Side-chain replacements in a minibinder against a Cds6 C-terminal domain

The target is a Cds6 C-terminal domain-containing protein from Pseudomonadota, and the sequence used may be a single domain of it. Its site combines the face of a β-sheet and neighbouring loops with the N-terminal stretch of the chain.

Target sequence: MVLANPDLERIIRTVEVRTTPVVIAQQLHWAPPHSVRADSKTFEDALQAWRGAKASGDLNRVLGYYAPDFRSFAKTLQEWTPTLRSEMASAKGRGIELKDLSYLRWTDSSDIMVATFGEVVAGTRTGVVKRQYWVRRGTQWKIFFEGVLG

The starting binder has 70 residues and meets the target through a helix and several strands.

Starting binder: SLTMRQLVPEVFEAADKEGLIPEFAIESEEENGNRYVLIKVRDKKGKIYYILIWKDKKTGKFYIYIAEEN

In silico complex, binder last:
Amino acid sequence: MVLANPDLERIIRTVEVRTTPVVIAQQLHWAPPHSVRADSKTFEDALQAWRGAKASGDLNRVLGYYAPDFRSFAKTLQEWTPTLRSEMASAKGRGIELKDLSYLRWTDSSDIMVATFGEVVAGTRTGVVKRQYWVRRGTQWKIFFEGVLG
Amino acid sequence: SLTMRQLVPEVFEAADKEGLIPEFAIESEEENGNRYVLIKVRDKKGKIYYILIWKDKKTGKFYIYIAEEN
Repeated sequence: MVLANPDLERIIRTVEVRTTPVVIAQQLHWAPPHSVRADSKTFEDALQAWRGAKASGDLNRVLGYYAPDFRSFAKTLQEWTPTLRSEMASAKGRGIELKDLSYLRWTDSSDIMVATFGEVVAGTRTGVVKRQYWVRRGTQWKIFFEGVLG
Repeated sequence: SLTMRQLVPEVFEAADKEGLIPEFAIESEEENGNRYVLIKVRDKKGKIYYILIWKDKKTGKFYIYIAEEN
């Protein structure tokens, strides 16, 4: 495997590549996540509510969608907030569209949804590709990790 | 200090930068209490790999493995 990412290359070189994941994958049940369809509407509603809050310019509403232990790599929510504010200023009066939206589910005792999308200011070509990691807390969904993709 | 929820997204993002697109992940626990996340990824040529992130309960250390699908 040819790697261009030094962090991933470092991680892969420290692992025992050939034995463990194949055995574990053979032992895992590869059924479609049953609860994904049952909960996809509530997650889609939360995602669209977050988008609407961001387009409104109300930073306190936006921050309400973020978990207190949120991280964007090395950044805490406080350190990420200036990025959110800048993006909201760019969208002022126009709105935000989520393009090429796709989902991935990761399940434990808590439901986790991963959403990947192009975030674009409505009526422009200005935007970035993002991935958000949301966890369900009772009836609410909170973002615990958010990053900009290349 | 590092948790599974903090590590898994960084592994996802690092894999994506290498052209390994995550398709889904399953988190579970071995009978001995060790927790793991298994991530199915696909490269641009359609080749499938599995990334296993494994936490040793006794030491608290994380291990990351990758293997091709047979």

Every structure and every verdict on binding comes from computation, and none from measurement. Each step is compared with the parent, the best design up to that point. Target residues are labelled as such, and all others belong to the binder.

1. Glu10→Arg + Asp16→Gln + Glu18→Phe removes three acids from the helix. Glu10 lies against target Phe73 and Phe145, Asp16 forms a salt bridge with target Arg131, and Glu18 hydrogen-bonds to the backbone of target Ala4. Predicted affinity falls sharply, and the variant cannot be placed reliably. Losing the salt bridge may contribute, but this step cannot separate the three replacements.

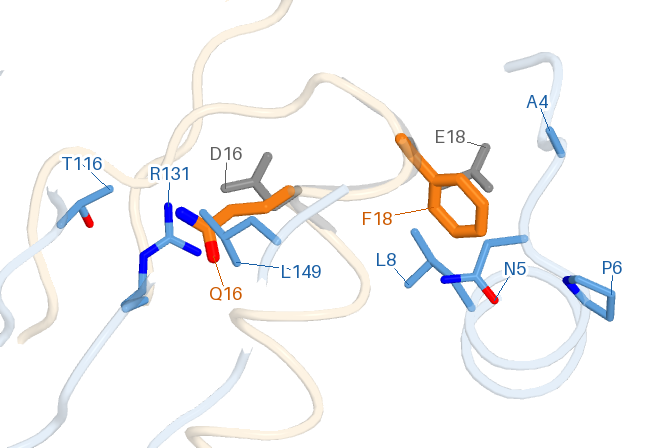
Glu18→Phe and Asp16→Gln laid onto the parent's pose near target Ala4, Asn5 and Arg131, with old side chains gray, new ones orange and target residues blue. The close-ups each come from a single predicted structure, whose polar contacts are dashed; only those that persist from model to model count as bonds in the text.

2. Glu10→Tyr changes only the acid beside target Phe73 and Phe145. The variant is a better predicted binder and becomes the parent. In a shifted pose, Tyr10 contacts both rings and hydrogen-bonds to the backbone of target Phe73. An aromatic ring with a polar tip probably suits this nonpolar patch better than a carboxylate, which is costly to shield from water.

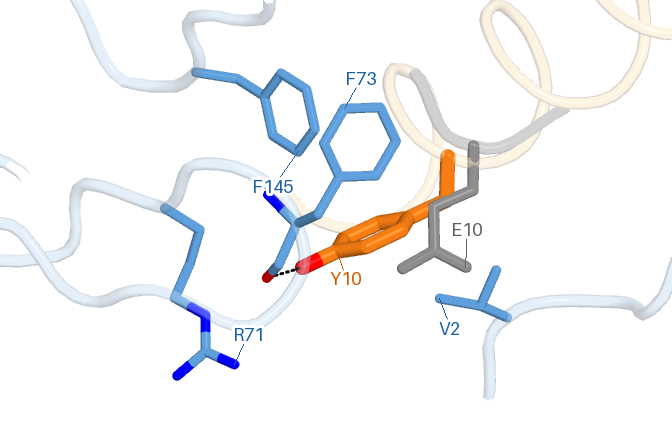
Glu10→Tyr with target Arg71, Phe73 and Phe145.

3. Ser28→Arg lengthens a first-strand residue that only grazes target Asp108. The design ranks far worse and is set aside. Arg28 does form a salt bridge with that aspartate, but the pose moves, and Tyr36 and Leu38 lose contact with target Ile24, as does Ile26 with target Leu28. The rearrangement may cost more than an exposed ion pair returns.

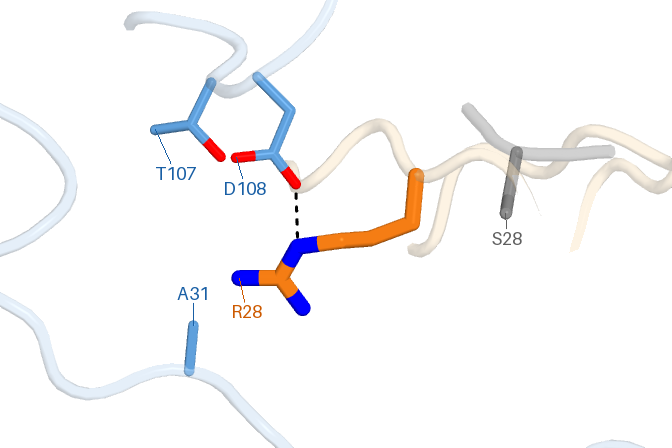
Ser28→Arg with target Thr107 and Asp108.

4. Glu18→Asn alters a helix position that has no steady target contact in the current parent. This variant comes out behind in the prediction. Asn18 makes no steady contact either, while elsewhere Arg5 loses its salt bridge to target Asp69 and Tyr10 leaves target Phe145. Any effect seems indirect, since the local contacts do not explain it.

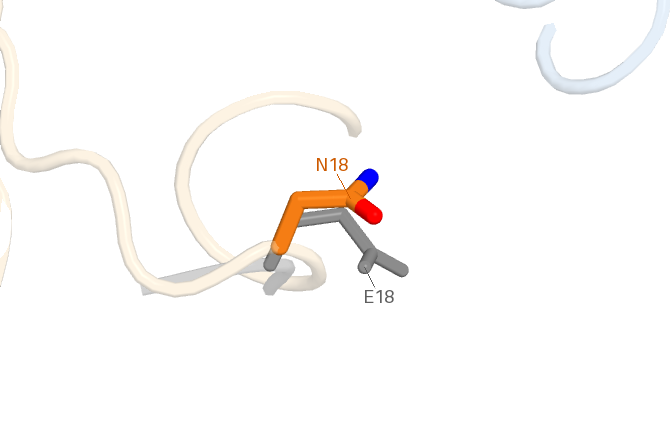
Glu18→Asn, with the old binder laid onto the new pose and no target residue near enough to draw.

5. Glu27→Thr shortens a first-strand residue that hydrogen-bonds to target Trp106. Predicted affinity is essentially unchanged, so the parent stays. Thr27 retains the hydrogen bond, which suggests that this interaction does not need the glutamate's length or charge.

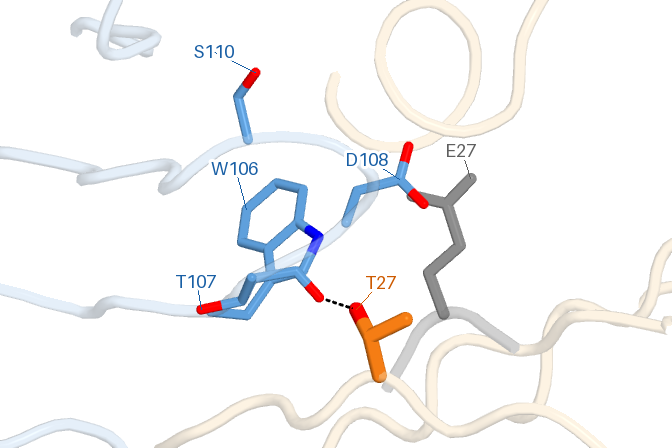
Glu27→Thr with target Trp106, Thr107 and Asp108.

6. Glu18→Pro + Tyr36→Phe pairs a helix residue lacking steady contacts with a second-strand residue resting on target Ile24. The result is a much poorer predicted binder, with no dependable placement on the target. Proline lacks the backbone NH that a helix uses and could distort it, although the loss of the tyrosine hydroxyl cannot be excluded as a cause.

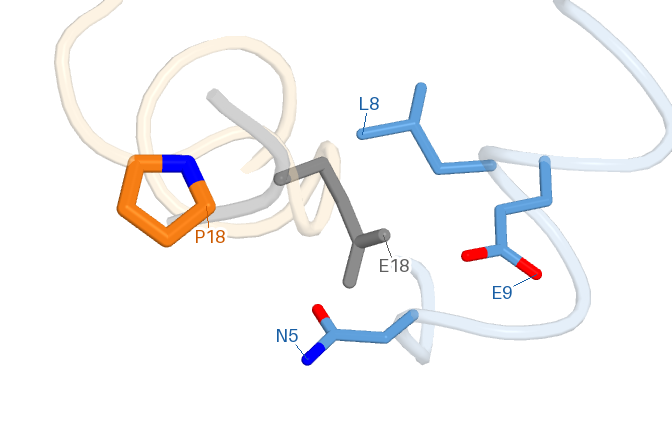
Glu18→Pro laid onto the parent's pose near target Asn5, Leu8 and Glu9.

7. Glu18→Asn + Phe24→Ala + Ala25→Ile combines a helix replacement with two in the first strand. Glu18 has no steady partner, Phe24 brushes target Leu104, and Ala25 touches target Trp106. Predicted affinity rises, and all three are carried forward. Ile25 lies against the tryptophan and gains a backbone hydrogen bond to target Thr107, Ala24 meets target Trp30, and Asn18 just reaches target Val2. Isoleucine favors strand geometry and may help the two chains pair. Because Asn18 alone ranked worse in step 4, the strand replacements are the likelier source of the gain, though neither is isolated.

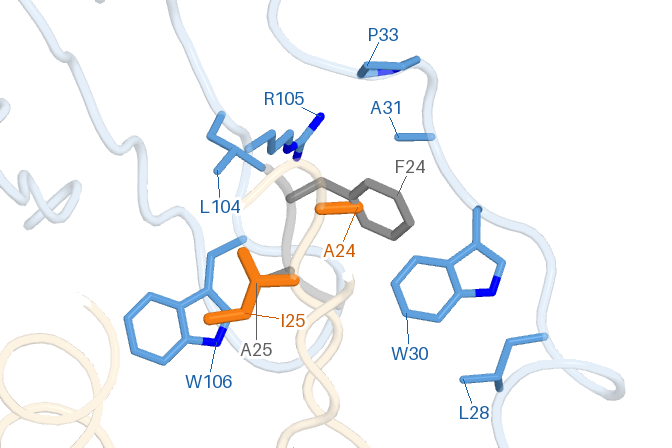
Ala25→Ile and Phe24→Ala with target Trp30, Leu104 and Trp106.

8. Ser28→Arg + Glu68→Pro replaces two residues at the margins, the serine in faint contact with target Asp108 and the fourth-strand glutamate with target Val22. The pair is predicted to bind better and enters the parent. The pose shifts, Arg28 forms a salt bridge with target Asp108, and Pro68 has no steady contact. The same bridge accompanied a large loss in step 3, so the difference may lie with the proline or with the replacements inherited from step 7.

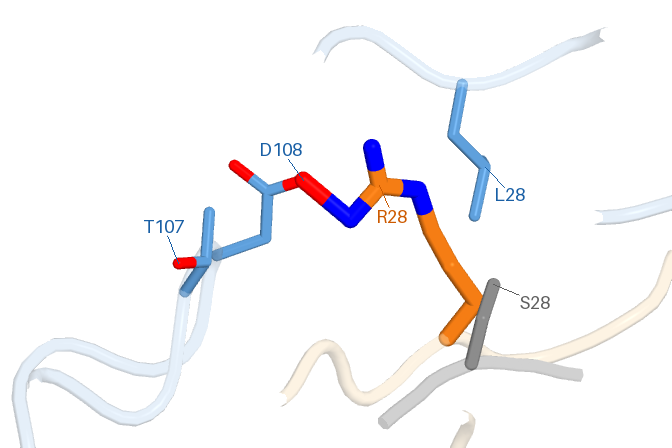
Ser28→Arg with target Leu28, Thr107 and Asp108.

9. Glu13→Leu + Glu27→Ile + Tyr65→Phe makes three positions less polar. Glu13, in the helix, forms a salt bridge with target Arg131 and a hydrogen bond with target Tyr133. Glu27 bonds to target Trp106 and Thr107, and Tyr65, in the fourth strand, contacts target Arg18. The variant ranks far worse, and its position on the target is uncertain. None of the new side chains can hydrogen-bond, which plausibly leaves polar target groups unsatisfied, but no single replacement can be blamed.

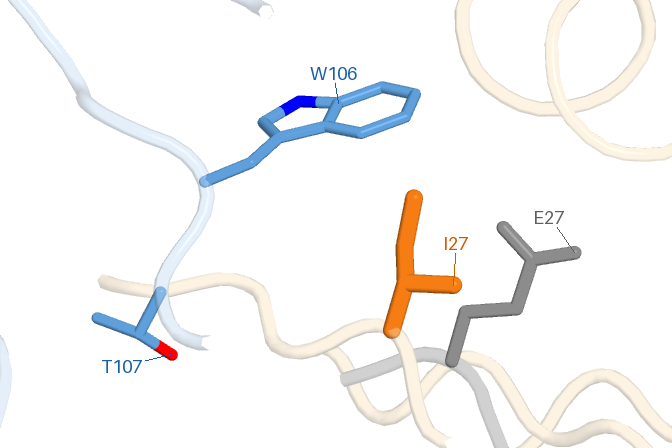
Glu27→Ile with target Trp106 and Thr107.

10. Tyr10→Leu + Ala24→Phe removes one ring and restores another. Tyr10 touches target Leu8, Phe73 and Phe145 and bonds to the backbone of target Phe73, while Ala24 touches target Trp30. Predicted affinity falls. In a shifted pose, Leu10 keeps both phenylalanine contacts but loses the hydrogen bond and target Leu8, and Phe24 adds target Pro33. This fits a preference for tyrosine at position 10, although Phe24 may share responsibility.

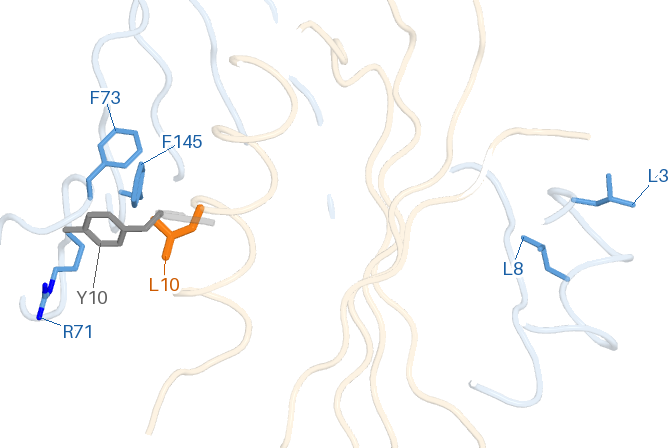
Tyr10→Leu with target Leu8, Phe73 and Phe145.

11. Pro9→Leu enlarges a helix residue nestled among target Tyr133, Phe144 and Phe145. The design comes out far behind in the prediction, and no trustworthy complex emerges. Proline's compact ring often sits well against aromatic faces, and leucine is probably too bulky here or changes the local backbone shape.

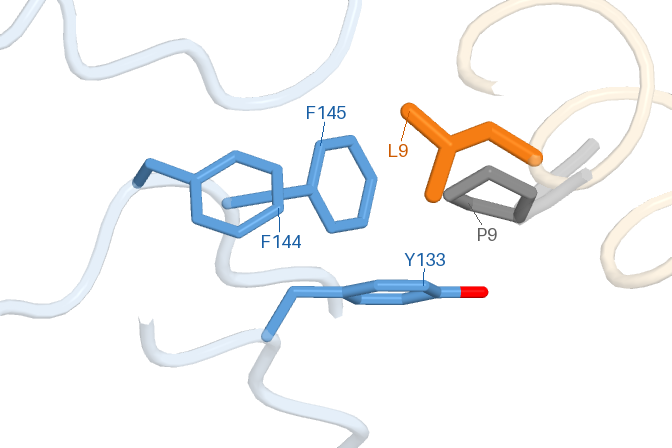
Pro9→Leu with target Tyr133, Phe144 and Phe145.

12. Phe12→Glu + Glu13→Gln alters adjacent helix residues. Phe12 covers target Leu104, Arg131 and Tyr133, and Glu13 makes its polar bonds to the latter two. The variant is predicted to bind much worse and has no well-defined pose. Putting a charge where a ring covered largely nonpolar surface is a plausible cause, but the salt-bridging charge at position 13 is removed at the same time.

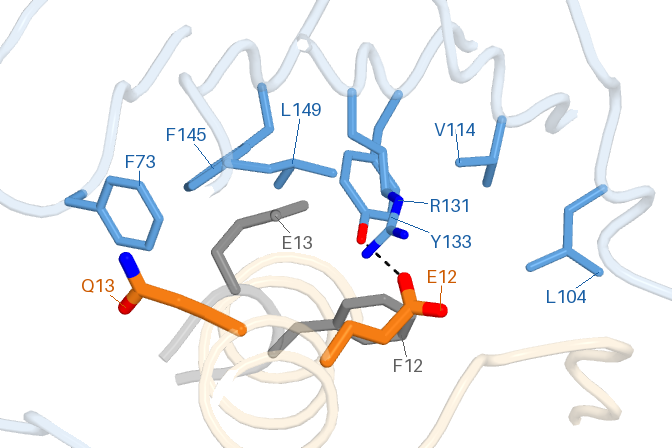
Phe12→Glu and Glu13→Gln with target Leu104, Arg131 and Tyr133.

13. Glu13→Gln alone neutralizes the residue that touches target Phe73 and bonds to target Arg131 and Tyr133. It ranks level with the parent, which is retained. The pose shifts and Gln13 keeps only target Phe73, while Asp16 gains target Leu149 and Ile66 gains target Ile12. The bonds made by Glu13 thus appear dispensable or readily compensated, which points to Phe12→Glu as the main problem in step 12.

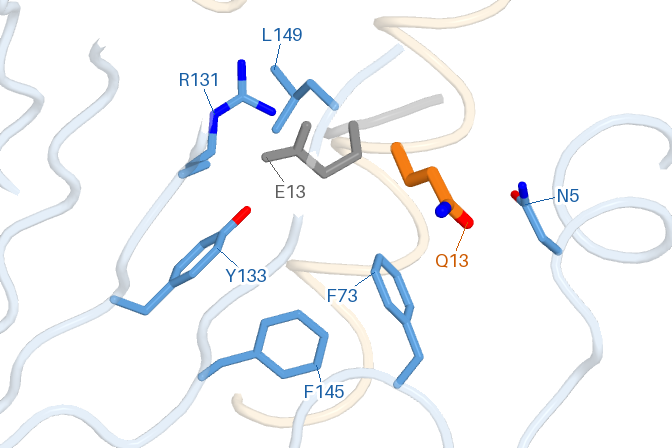
Glu13→Gln with target Phe73, Arg131 and Tyr133.

14. Val8→Ile adds one methylene group to a helix residue lying against target Trp106. Predicted affinity drops steeply. Ile8 still touches the tryptophan, so the contacts do not account for the loss. A tight fit with little room for extra volume is one possibility.

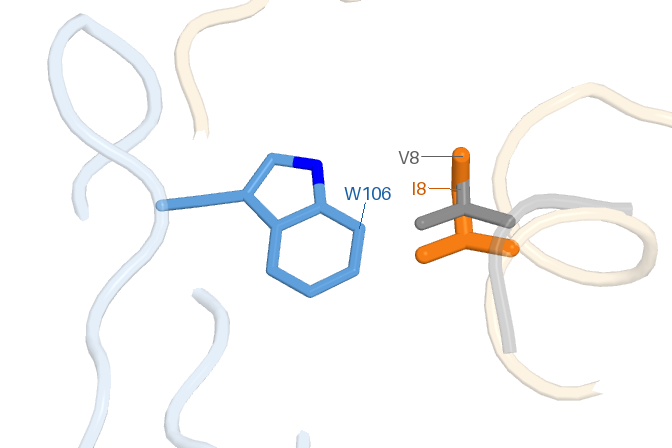
Val8→Ile with target Trp106.

15. Asp16→Gln, now on its own, replaces the helix acid that pairs with target Arg131. This is a far poorer predicted binder. Gln16 still reaches the arginine, but through a hydrogen bond in place of a salt bridge. The negative charge therefore seems to matter more here than at position 13, and its removal may also have contributed to step 1.

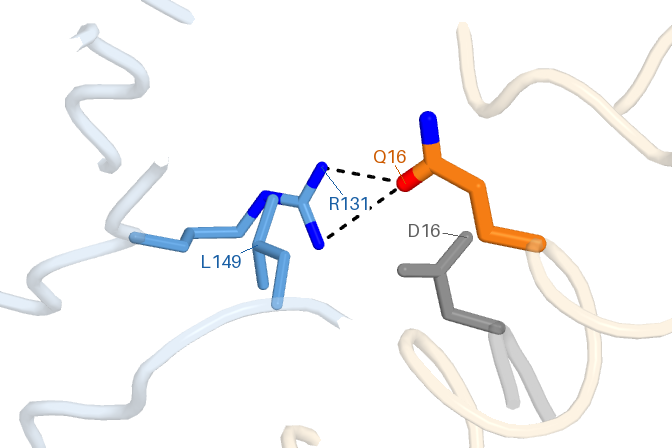
Asp16→Gln with target Arg131 and Leu149.

16. Asp16→Glu + Arg28→Gln changes two salt-bridging residues, the first paired with target Arg131 and the second with target Asp108. The variant ranks worse. Glu16 preserves its bridge, whereas Gln28 has no steady contact. In the shifted pose, Glu27 comes close to the like charge of target Asp108, and Phe12 loses target Tyr133. Either that repulsion or the longer reach of Glu16 could be responsible.

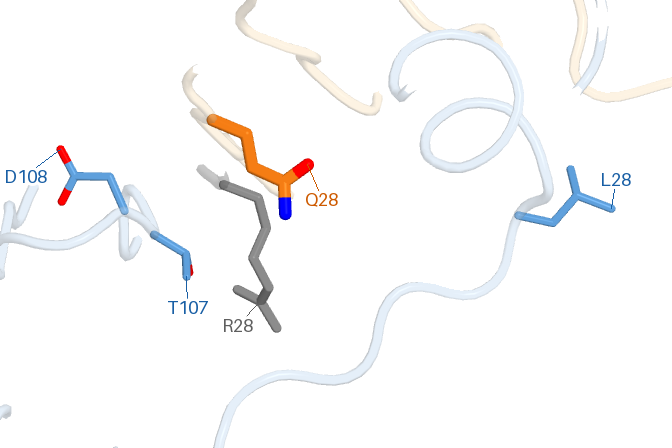
Arg28→Gln with target Leu28, Thr107 and Asp108.

17. Glu27→Thr returns in a later parent, where the glutamate hydrogen-bonds to target Trp106 and pairs its backbone with target Thr107. The design comes out ahead in the prediction and becomes the parent. Thr27 keeps both interactions, and as the pose shifts Gln6 gains a hydrogen bond to target Asp69, while Arg28 loses its salt bridge. Threonine suits a strand and removes a negative charge near target Asp108. Since it made no real difference in step 5, its benefit apparently depends on the surrounding sequence.

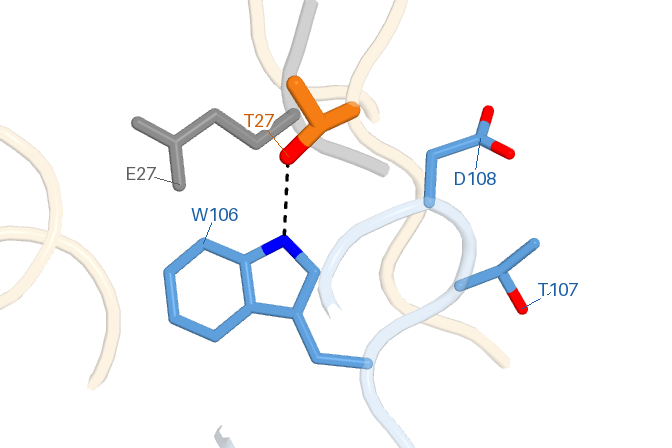
Glu27→Thr with target Trp106, Thr107 and Asp108.

18. Leu38→Ile changes the branching of a second-strand residue that only skims target Leu28. Predicted affinity holds about steady, and the replacement is not kept. Ile38 contacts target Leu28 and Trp30, and Lys40 also reaches the tryptophan. Additional contact along this edge seems to count for little.

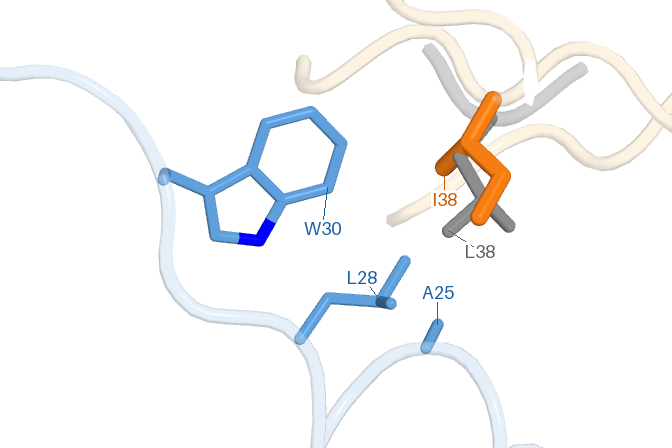
Leu38→Ile with target Ala25, Leu28 and Trp30.

The best design is the one from step 17, carrying Glu10→Tyr + Glu18→Asn + Phe24→Ala + Ala25→Ile + Glu27→Thr + Ser28→Arg + Glu68→Pro. It is predicted to bind far better than the starting binder, and its interface is modelled with confidence.

Final binder: SLTMRQLVPYVFEAADKNGLIPEAIITREEENGNRYVLIKVRDKKGKIYYILIWKDKKTGKFYIYIAPEN

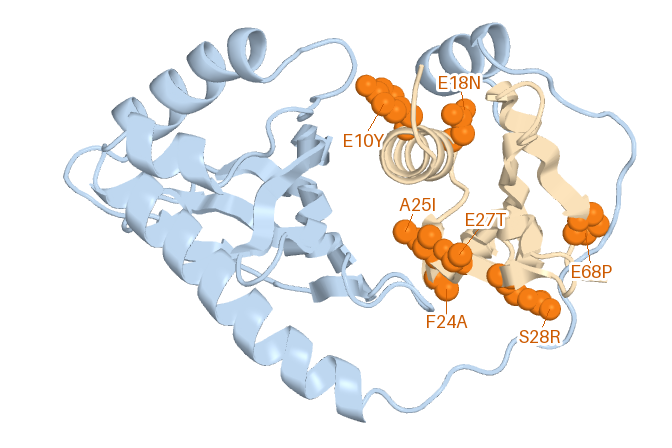
The final complex, with the target pale blue, the binder pale orange and side chains that differ from the start as orange spheres.

The predictions favor a helix fitted closely to the target's aromatic residues. Val8 meets target Trp106, Pro9 sits among target Tyr133, Phe144 and Phe145, and Phe12 covers target Tyr133 and Arg131. At position 10 they favor tyrosine, which offers a ring to target Phe73 and Phe145 along with a hydrogen bond to the backbone. Position 16 appears to need an acid facing target Arg131, whereas position 13 tolerates a neutral amide.

Beside the helix, the favored design pairs its first strand with target Thr107 through the β-branched Ile25 and Thr27, the latter also bonding to target Trp106. Its fourth strand lies along target Val15 to Pro21, although no step isolates that contribution.

The predictions argue against enlarging positions 8 or 9, placing an acid at 12, neutralizing 16, or stripping several polar groups at once. Extra contacts at the rim, including the salt bridge to target Asp108, bring no dependable gain in predicted affinity and are best judged afresh in each parent.